# Side-chain replacements in a minibinder against a CopG-domain protein

The starting design was a 68-residue, three-helix minibinder set against the C-terminal half of a ribbon-helix-helix CopG domain-containing protein from Actinomycetes. All the structures and binding outcomes here were computed, and none was measured.

Target sequence: MTQMVVRIDEATERALAHLMELTGLNKSEVVRKTIQEAERQAIIEQVRRQADALREDPKDRAEMLALADEMDSLRAW

Starting binder: MDIEDLAYEVVKLANSPIEKVSEETVEEKLKYVIYLIKNNKDLSPEDINILRVILKILKQILKKIKKQ

Here is the predicted structure of the unmutated complex.
Amino acid sequence: MTQMVVRIDEATERALAHLMELTGLNKSEVVRKTIQEAERQAIIEQVRRQADALREDPKDRAEMLALADEMDSLRAW
Amino acid sequence: MDIEDLAYEVVKLANSPIEKVSEETVEEKLKYVIYLIKNNKDLSPEDINILRVILKILKQILKKIKKQ
């Protein structure tokens, strides 16, 4: 478990207090959950960007499907 | 588990120290991705492309594990 000390502005203090009221969670719980949710959304957006950047490359798609079939047929994983 | 949950978990595995990554866990996720791809019912083109990214990441993790 790690403790941290940060300086936050008045608007952030009010937002934190409002989140505590709306959720019924204590300060530490709100901070933890807010950061974890922000990380989750950032990761999902990164994966979506990578997916959008995939061109329909017949070679790449065929390799992915072939790998899927190979792994499925070779092991009871 | 939905595809977004799966993407999140796989990226977290990719960013974990390799010594903390269980091959069994990676194989379980790979098996699940293969299942979703093969049962390609009602998957959107976006979902399919997300699964392609996930599969590529899992392949990279497995390569790294087997080199260690």
């Amino acid at each position: 478990m790690t403790q941290m000390v940060v300086r936050i502005d008045e608007a952030t203090e009010r937002a934190l207090a409002h989140l505590m009221e709306l959720t019924g969670l204590n300060k530490s719980e709100v901070v933890r959950k807010t950061i974890q949710e922000a990380e989750r959304q950032a990761i999902i957006e990164q994966v979506r960007r990578q997916a959008d950047a995939l061109r329909e490359d017949p070679k790449d798609r065929a390799e992915m499907l072939a790998l899927a079939d190979e792994m499925d047929s070779l092991r009871a994983w | 588990m939905d595809i977004e949950d799966l993407a999140y978990e796989v990226v977290k595995l990719a960013n974990s120290p390799i010594e903390k990554v269980s091959e069994e866990t990676v194989e379980e996720k790979l098996k699940y991705v293969i299942y979703l791809i093969k049962n390609n019912k009602d998957l959107s083109p976006e979902d399919i492309n997300i699964l392609r990214v996930i599969l590529k990441i899992l392949k990279q993790i497995l390569k790294k594990i087997k080199k260690q």

Binder helix 1 laid Ala7, Tyr8 and Val11 over target Ile43 and Val47, while its Glu4, Asp5 and Lys12 paired with target Arg48, Arg40 and Glu39, respectively. Helix 2 met the target between Ala68 and Asp72. Helix 3 reached from target Val47 past Met64 to the terminal Trp77.

## Trial 1: Ile57→Met/Lys59→Glu/Leu62→Arg

Ile57→Met/Lys59→Glu/Leu62→Arg left computed binding about level, so the starting design stayed. Binder Met57 only grazed target Gln50, and position 59 moved from target Leu67 to Met71. Position 62 left target Trp77 for Arg75, bringing two positive charges together without an evident net cost.

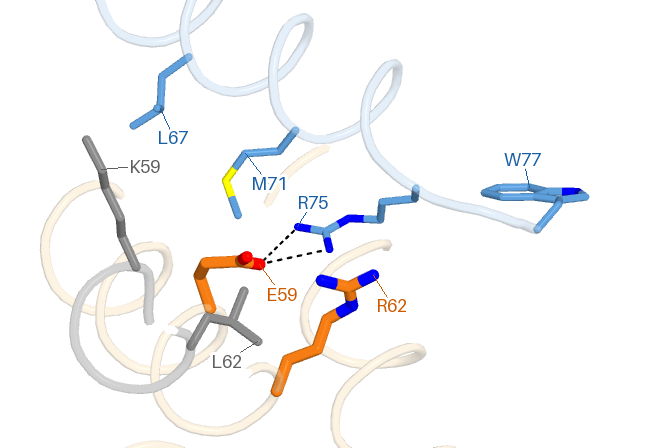
Lys59→Glu/Leu62→Arg, with old side chains gray, new ones orange, and target Leu67, Met71, Arg75 and Trp77 blue. Here and below, any dashes link polar atoms that lie close in one sampled model; some don't hold up in repeat predictions, and the text doesn't count them.

## Trial 2: Glu19→Ser/Glu27→Lys/Leu30→Ala/Asn49→Asp

Glu19→Ser/Glu27→Lys/Leu30→Ala/Asn49→Asp was predicted to improve binding, and all four replacements were kept. Binder Asp49 rested on target Ala51 as the asparagine had, but its carboxylate added a salt bridge to target Arg55. Binder Ser19 and Lys27 made no steady contact, and Ala30 gave up most of the packing on target Met71. The new charge pair is the likeliest explanation, though it was not tested alone.

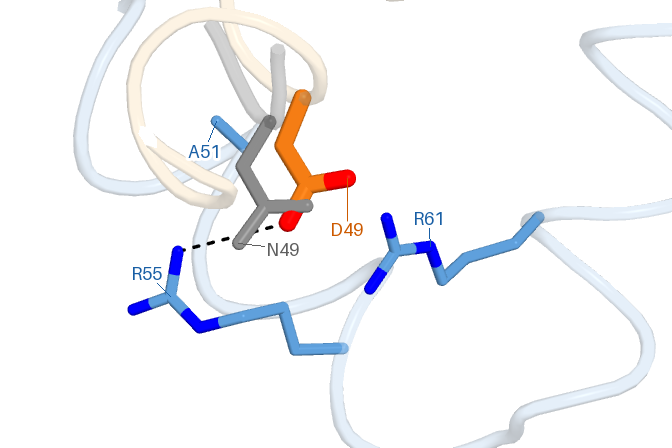
Asn49→Asp with target Ala51, Arg55 and Arg61.

## Trial 3: Glu4→Tyr/Ala30→Gly/Arg52→Lys/Val53→Tyr

Computed binding went down with Glu4→Tyr/Ala30→Gly/Arg52→Lys/Val53→Tyr, and the set was dropped. Binder Tyr4 offered target Arg48 a hydrogen bond in place of a salt bridge, and Gly30 lost touch with the target. Binder position 52 shifted from target Met64 to Leu67, while Tyr53 additionally reached target Leu54. The lost charge pair and glycine's poor helix propensity may have outweighed that extra packing.

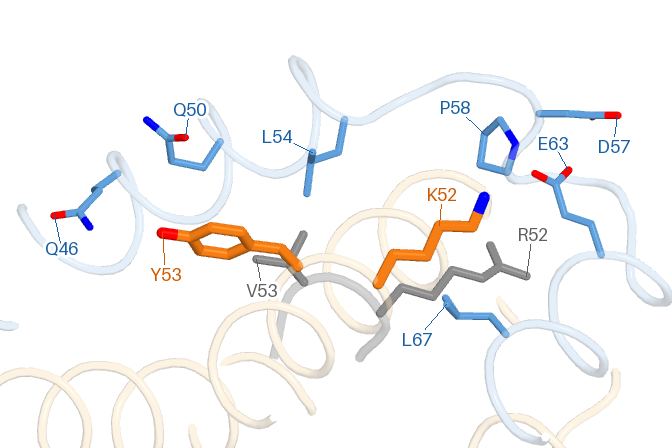
Val53→Tyr/Arg52→Lys with target residues including Gln50, Leu54 and Leu67.

## Trial 4: Glu4→Lys/Asp5→Glu/Glu46→Asp/Lys56→Leu

Glu4→Lys/Asp5→Glu/Glu46→Asp/Lys56→Leu gave a large predicted loss and was discarded. Binder Lys4 put a positive charge beside target Arg48, where glutamate had formed a salt bridge. The other binder changes looked benign: Glu5 still paired with target Arg40, Asp46 bridged to target Arg48 and Arg55, and Leu56 leaned on target Leu67. That leaves the charge reversal as the main suspect.

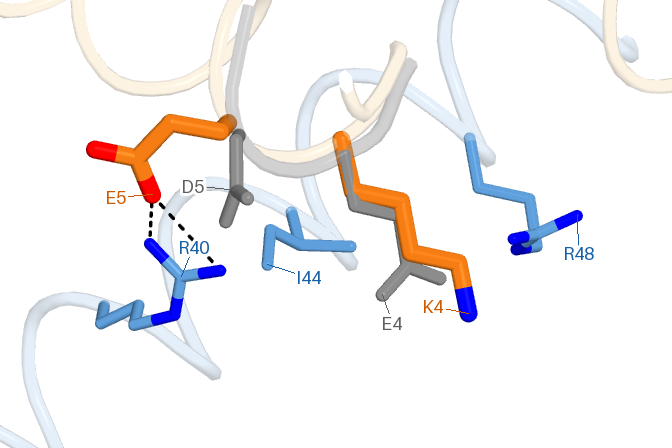
Glu4→Lys/Asp5→Glu with target Arg40, Ile44 and Arg48.

## Trial 5: Lys31→Gln

Lys31→Gln made little difference in silico and was not kept. The binder's lysine had lain against the like-charged target Arg75, whereas glutamine settled on target Trp77. Relieving that apparent repulsion seems to have been worth little.

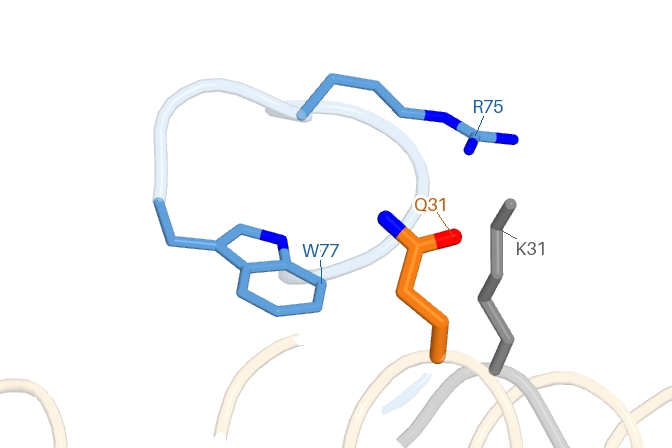
Lys31→Gln with target Arg75 and Trp77.

## Trial 6: Tyr8→Phe/Ile50→Met/Lys56→Arg

Tyr8→Phe/Ile50→Met/Lys56→Arg outperformed the best design so far in silico and was carried forward. Binder Phe8 covered target Arg40 and Ile43 just as tyrosine had. Binder Ile50 had only skimmed target Val47, Arg48 and Ala51, but the longer, flexible methionine packed against all three. Binder Arg56 exchanged a faint contact with target Leu67 for a salt bridge to target Asp60 and packing on Met64. Positions 50 and 56 could both have contributed, but their effects cannot be separated.

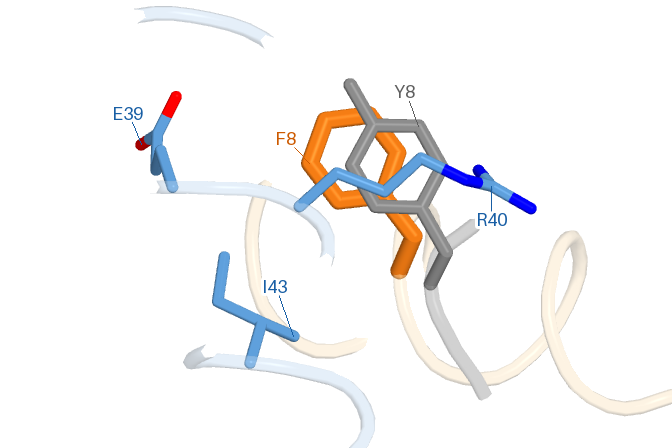
Tyr8→Phe with target Glu39, Arg40 and Ile43.

## Trial 7: Phe8→Leu/Lys12→Asp/Lys27→Glu/Leu55→Val

Phe8→Leu/Lys12→Asp/Lys27→Glu/Leu55→Val was predicted to impair binding severely and was dropped. The binder could not be placed reliably, so only the old contacts offer clues. Acids replaced lysines that had paired with target Glu39 and hydrogen-bonded to the backbone of target Trp77. Smaller side chains may also have thinned the packing around target Ile43 and Met71.

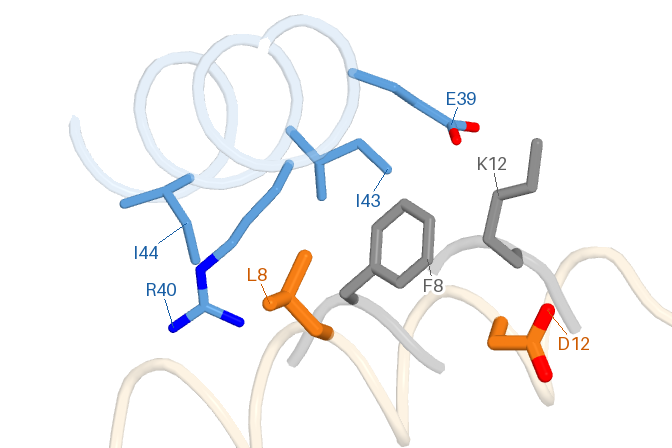
Phe8→Leu/Lys12→Asp with target Glu39, Arg40, Ile43 and Ile44.

## Trial 8: Ala30→Met/Lys38→Glu/Ile54→Met/Leu55→Phe

Ala30→Met/Lys38→Glu/Ile54→Met/Leu55→Phe underperformed in silico and was set aside. Binder Lys38 had bridged target Asp69 and Asp72, whereas glutamate turned to target Arg75. The bulkier binder Met30 and Phe55 reached target Leu74, Met54 found no steady partner, and helix 2 lost contacts with target Trp77. Leaving the aspartates and disturbing the packing at the target's tail are both plausible costs.

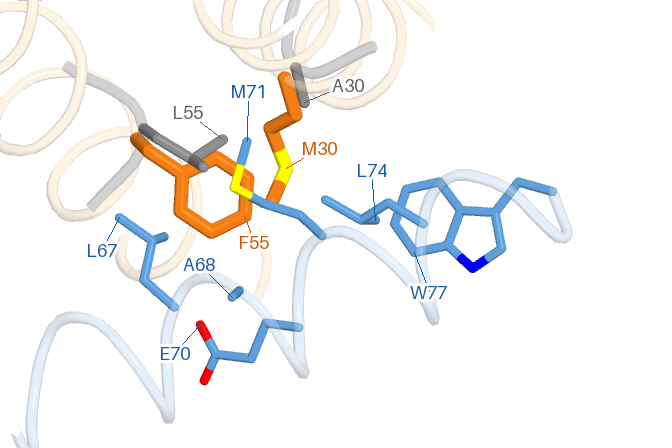
Leu55→Phe/Ala30→Met with target residues including Leu67, Met71, Leu74 and Trp77.

## Trial 9: Arg52→Leu

Computed binding went up with Arg52→Leu, which was kept. The binder's arginine had lain across target Met64 and Leu65 with its charge close to target Arg61. Leucine preserved that packing, added target Leu54 and removed the like-charge encounter. As the only replacement, it accounts for the predicted gain, probably because this hydrophobic patch beside an arginine suits an uncharged side chain.

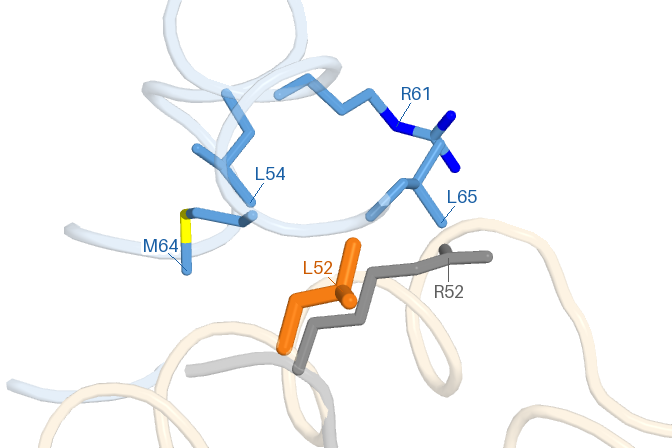
Arg52→Leu with target Leu54, Arg61, Met64 and Leu65.

## Trial 10: Lys31→Asp

With Lys31→Asp, predicted binding held roughly steady, so lysine stayed. The binder's aspartate retained contact with target Trp77 and added a salt bridge to target Arg75. The contacts do not explain the flat result, although surface salt bridges often barely repay the cost of shedding water.

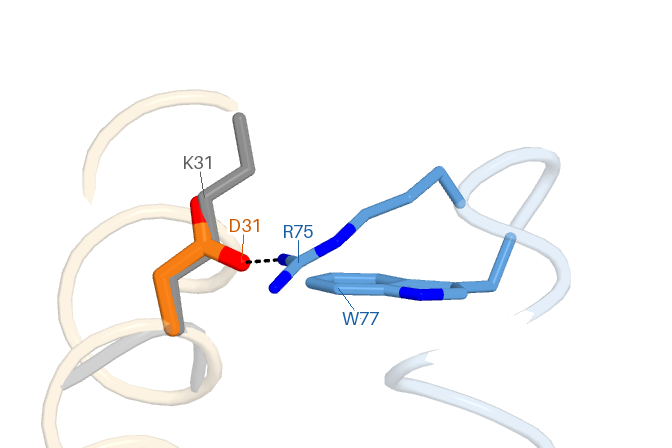
Lys31→Asp with target Arg75 and Trp77.

## Trial 11: Ala7→Tyr/Lys27→Tyr/Ile34→Met/Lys38→Asn

Ala7→Tyr/Lys27→Tyr/Ile34→Met/Lys38→Asn brought a predicted loss and was not adopted. Binder Asn38 managed only a hydrogen bond to target Asp72, where lysine had paired with both aspartates. Binder Tyr7 merely brushed target Ile43 and Val47, though alanine had sat snugly on the latter. Binder Tyr27 retained the contacts with target Trp77, and Met34 stayed on target Met71, making positions 38 and 7 the likelier causes.

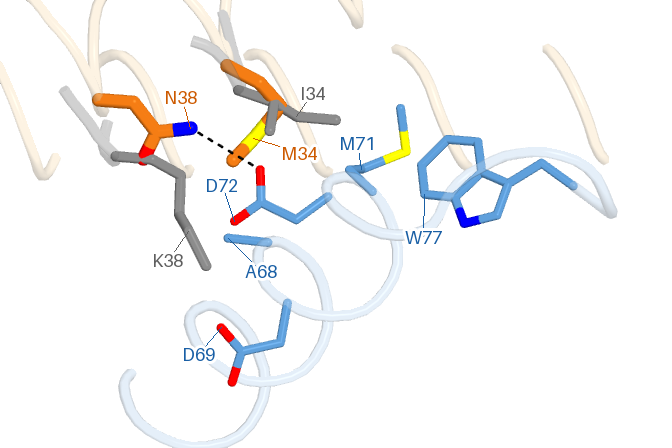
Ile34→Met/Lys38→Asn with target Ala68, Asp69, Met71, Asp72 and Trp77.

## Trial 12: Val53→Ile

Val53→Ile was about neutral in silico, and valine remained. Both binder side chains lay against target Val47, Gln50 and Ala51, and isoleucine also reached target Leu54. Losses elsewhere, including the bridge from binder Asp49 to target Arg55, may have offset this.

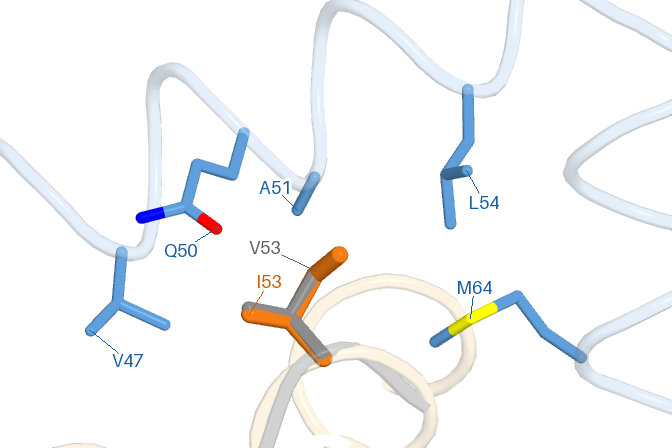
Val53→Ile with target Val47, Gln50, Ala51, Leu54 and Met64.

## Trial 13: Lys12→Glu/Ile34→Ala/Glu46→Val/Met50→Glu

Lys12→Glu/Ile34→Ala/Glu46→Val/Met50→Glu lowered computed binding and was dropped. Binder Glu12 faced target Glu39 with a like charge instead of a salt bridge. Binder Glu50 paired with target Arg48 but packed less broadly than methionine, Val46 nearly lost target Arg55, and Ala34 still met target Met71 and Asp72. Repulsion at position 12 would fit both this result and trial 7, though neither isolated it.

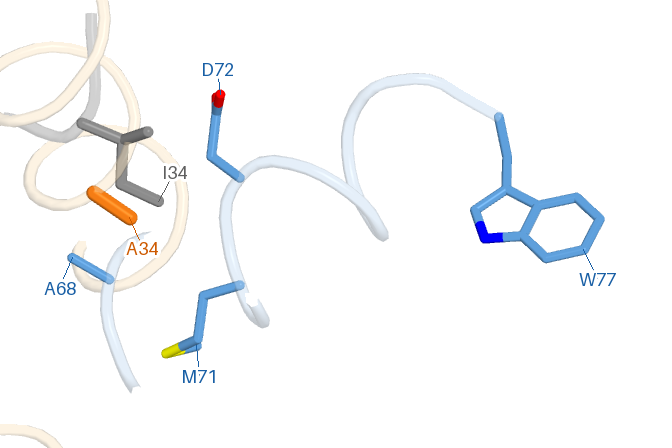
Ile34→Ala with target Ala68, Met71, Asp72 and Trp77.

## Trial 14: Lys31→Asp/Glu46→Gln/Val53→Ile

Lys31→Asp/Glu46→Gln/Val53→Ile roughly matched the best design so far in silico and did not displace it. Binder Asp31 again paired with target Arg75, and Ile53 again reached target Leu54. Binder Gln46 traded packing on target Arg55 for a hydrogen bond to target Asp52. Two individually neutral replacements thus showed no benefit in this combination either.

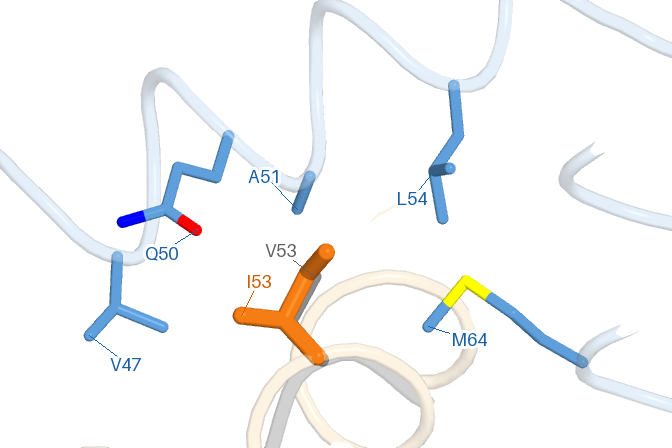
Val53→Ile with target Val47, Gln50, Ala51, Leu54 and Met64.

## Trial 15: Leu52→Val/Ile54→Tyr/Arg56→Val/Lys66→Leu

Leu52→Val/Ile54→Tyr/Arg56→Val/Lys66→Leu sent computed binding sharply down and was discarded. Binder Val56 still touched target Met64 but could not pair with target Asp60. Binder Val52 kept leucine's partners, Tyr54 rested on target Val47, and Leu66 made no steady contact. The lost salt bridge may be only part of so large a drop, since two β-branched valines a turn apart could also destabilize helix 3.

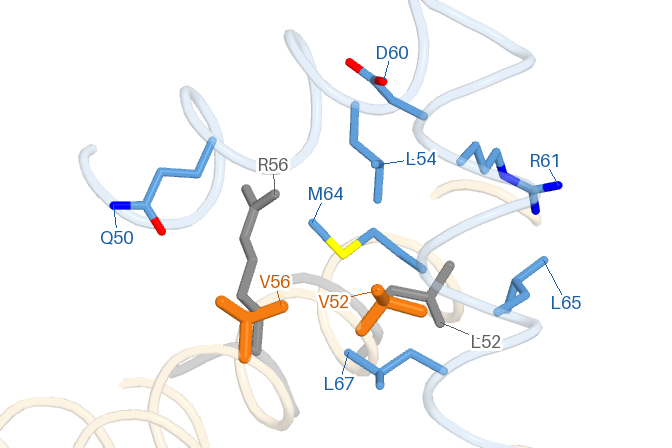
Leu52→Val/Arg56→Val with target residues including Leu54, Asp60, Met64 and Leu65.

## Trial 16: Glu4→Asp

Glu4→Asp left predicted binding essentially unchanged and was not kept. The shorter binder side chain still touched target Ile44 and paired with target Arg48. Alongside the tyrosine and lysine variants, this suggests that charge mattered more here than length.

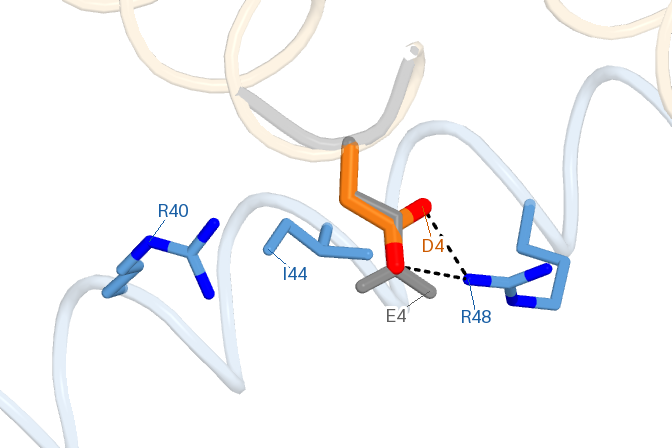
Glu4→Asp with target Arg40, Ile44 and Arg48.

## The best design and what the target wants

The best design overall came from trial 9 and carried Tyr8→Phe/Glu19→Ser/Glu27→Lys/Leu30→Ala/Asn49→Asp/Ile50→Met/Arg52→Leu/Lys56→Arg. It far outperformed the start in silico, with a confidently modelled interface.

Final binder: MDIEDLAFEVVKLANSPISKVSEETVKEKAKYVIYLIKNNKDLSPEDIDMLLVILRILKQILKKIKKQ

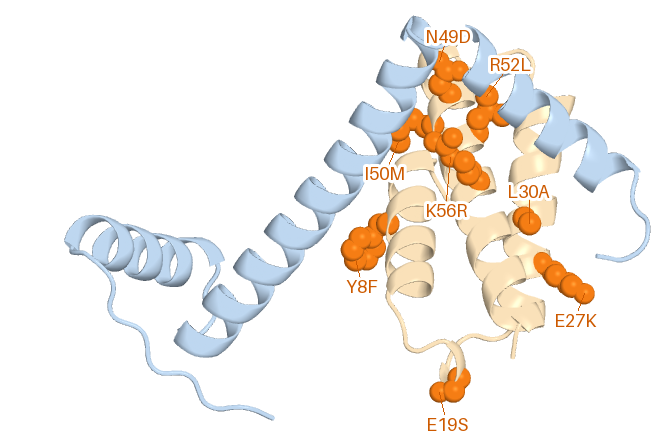
The final complex, with the target pale blue, the binder pale orange and side chains that differ from the start as orange spheres.

The predictions favor a hydrophobic center on binder helix 3: methionine at 50 and valine or isoleucine at 53 over target Val47 and Ala51, with leucine at 52 against target Leu54, Met64 and Leu65. Binder Ala7, Phe8 and Val11 extend this surface over target Ile43 and Val47, while binder Ile34 and Leu55 cover target Met71.

Around that center, they favor complementary charges. Binder acids at 4, 5 and 49 meet target Arg48, Arg40 and the Arg55 and Arg61 pair, respectively. Binder bases at 12, 38 and 56 meet target Glu39, the Asp69 and Asp72 pair, and Asp60. Binder position 31 tolerated a positive, neutral or negative side chain.

The predictions argue against reversing or removing the binder's paired charges at 4, 12, 38 and 56, and more tentatively against bulk at 7, 30 and 55 or new glycines and valines within the helices. All those warnings come from combined replacements. The best-isolated preference is for leucine over arginine at binder position 52, next to target Arg61.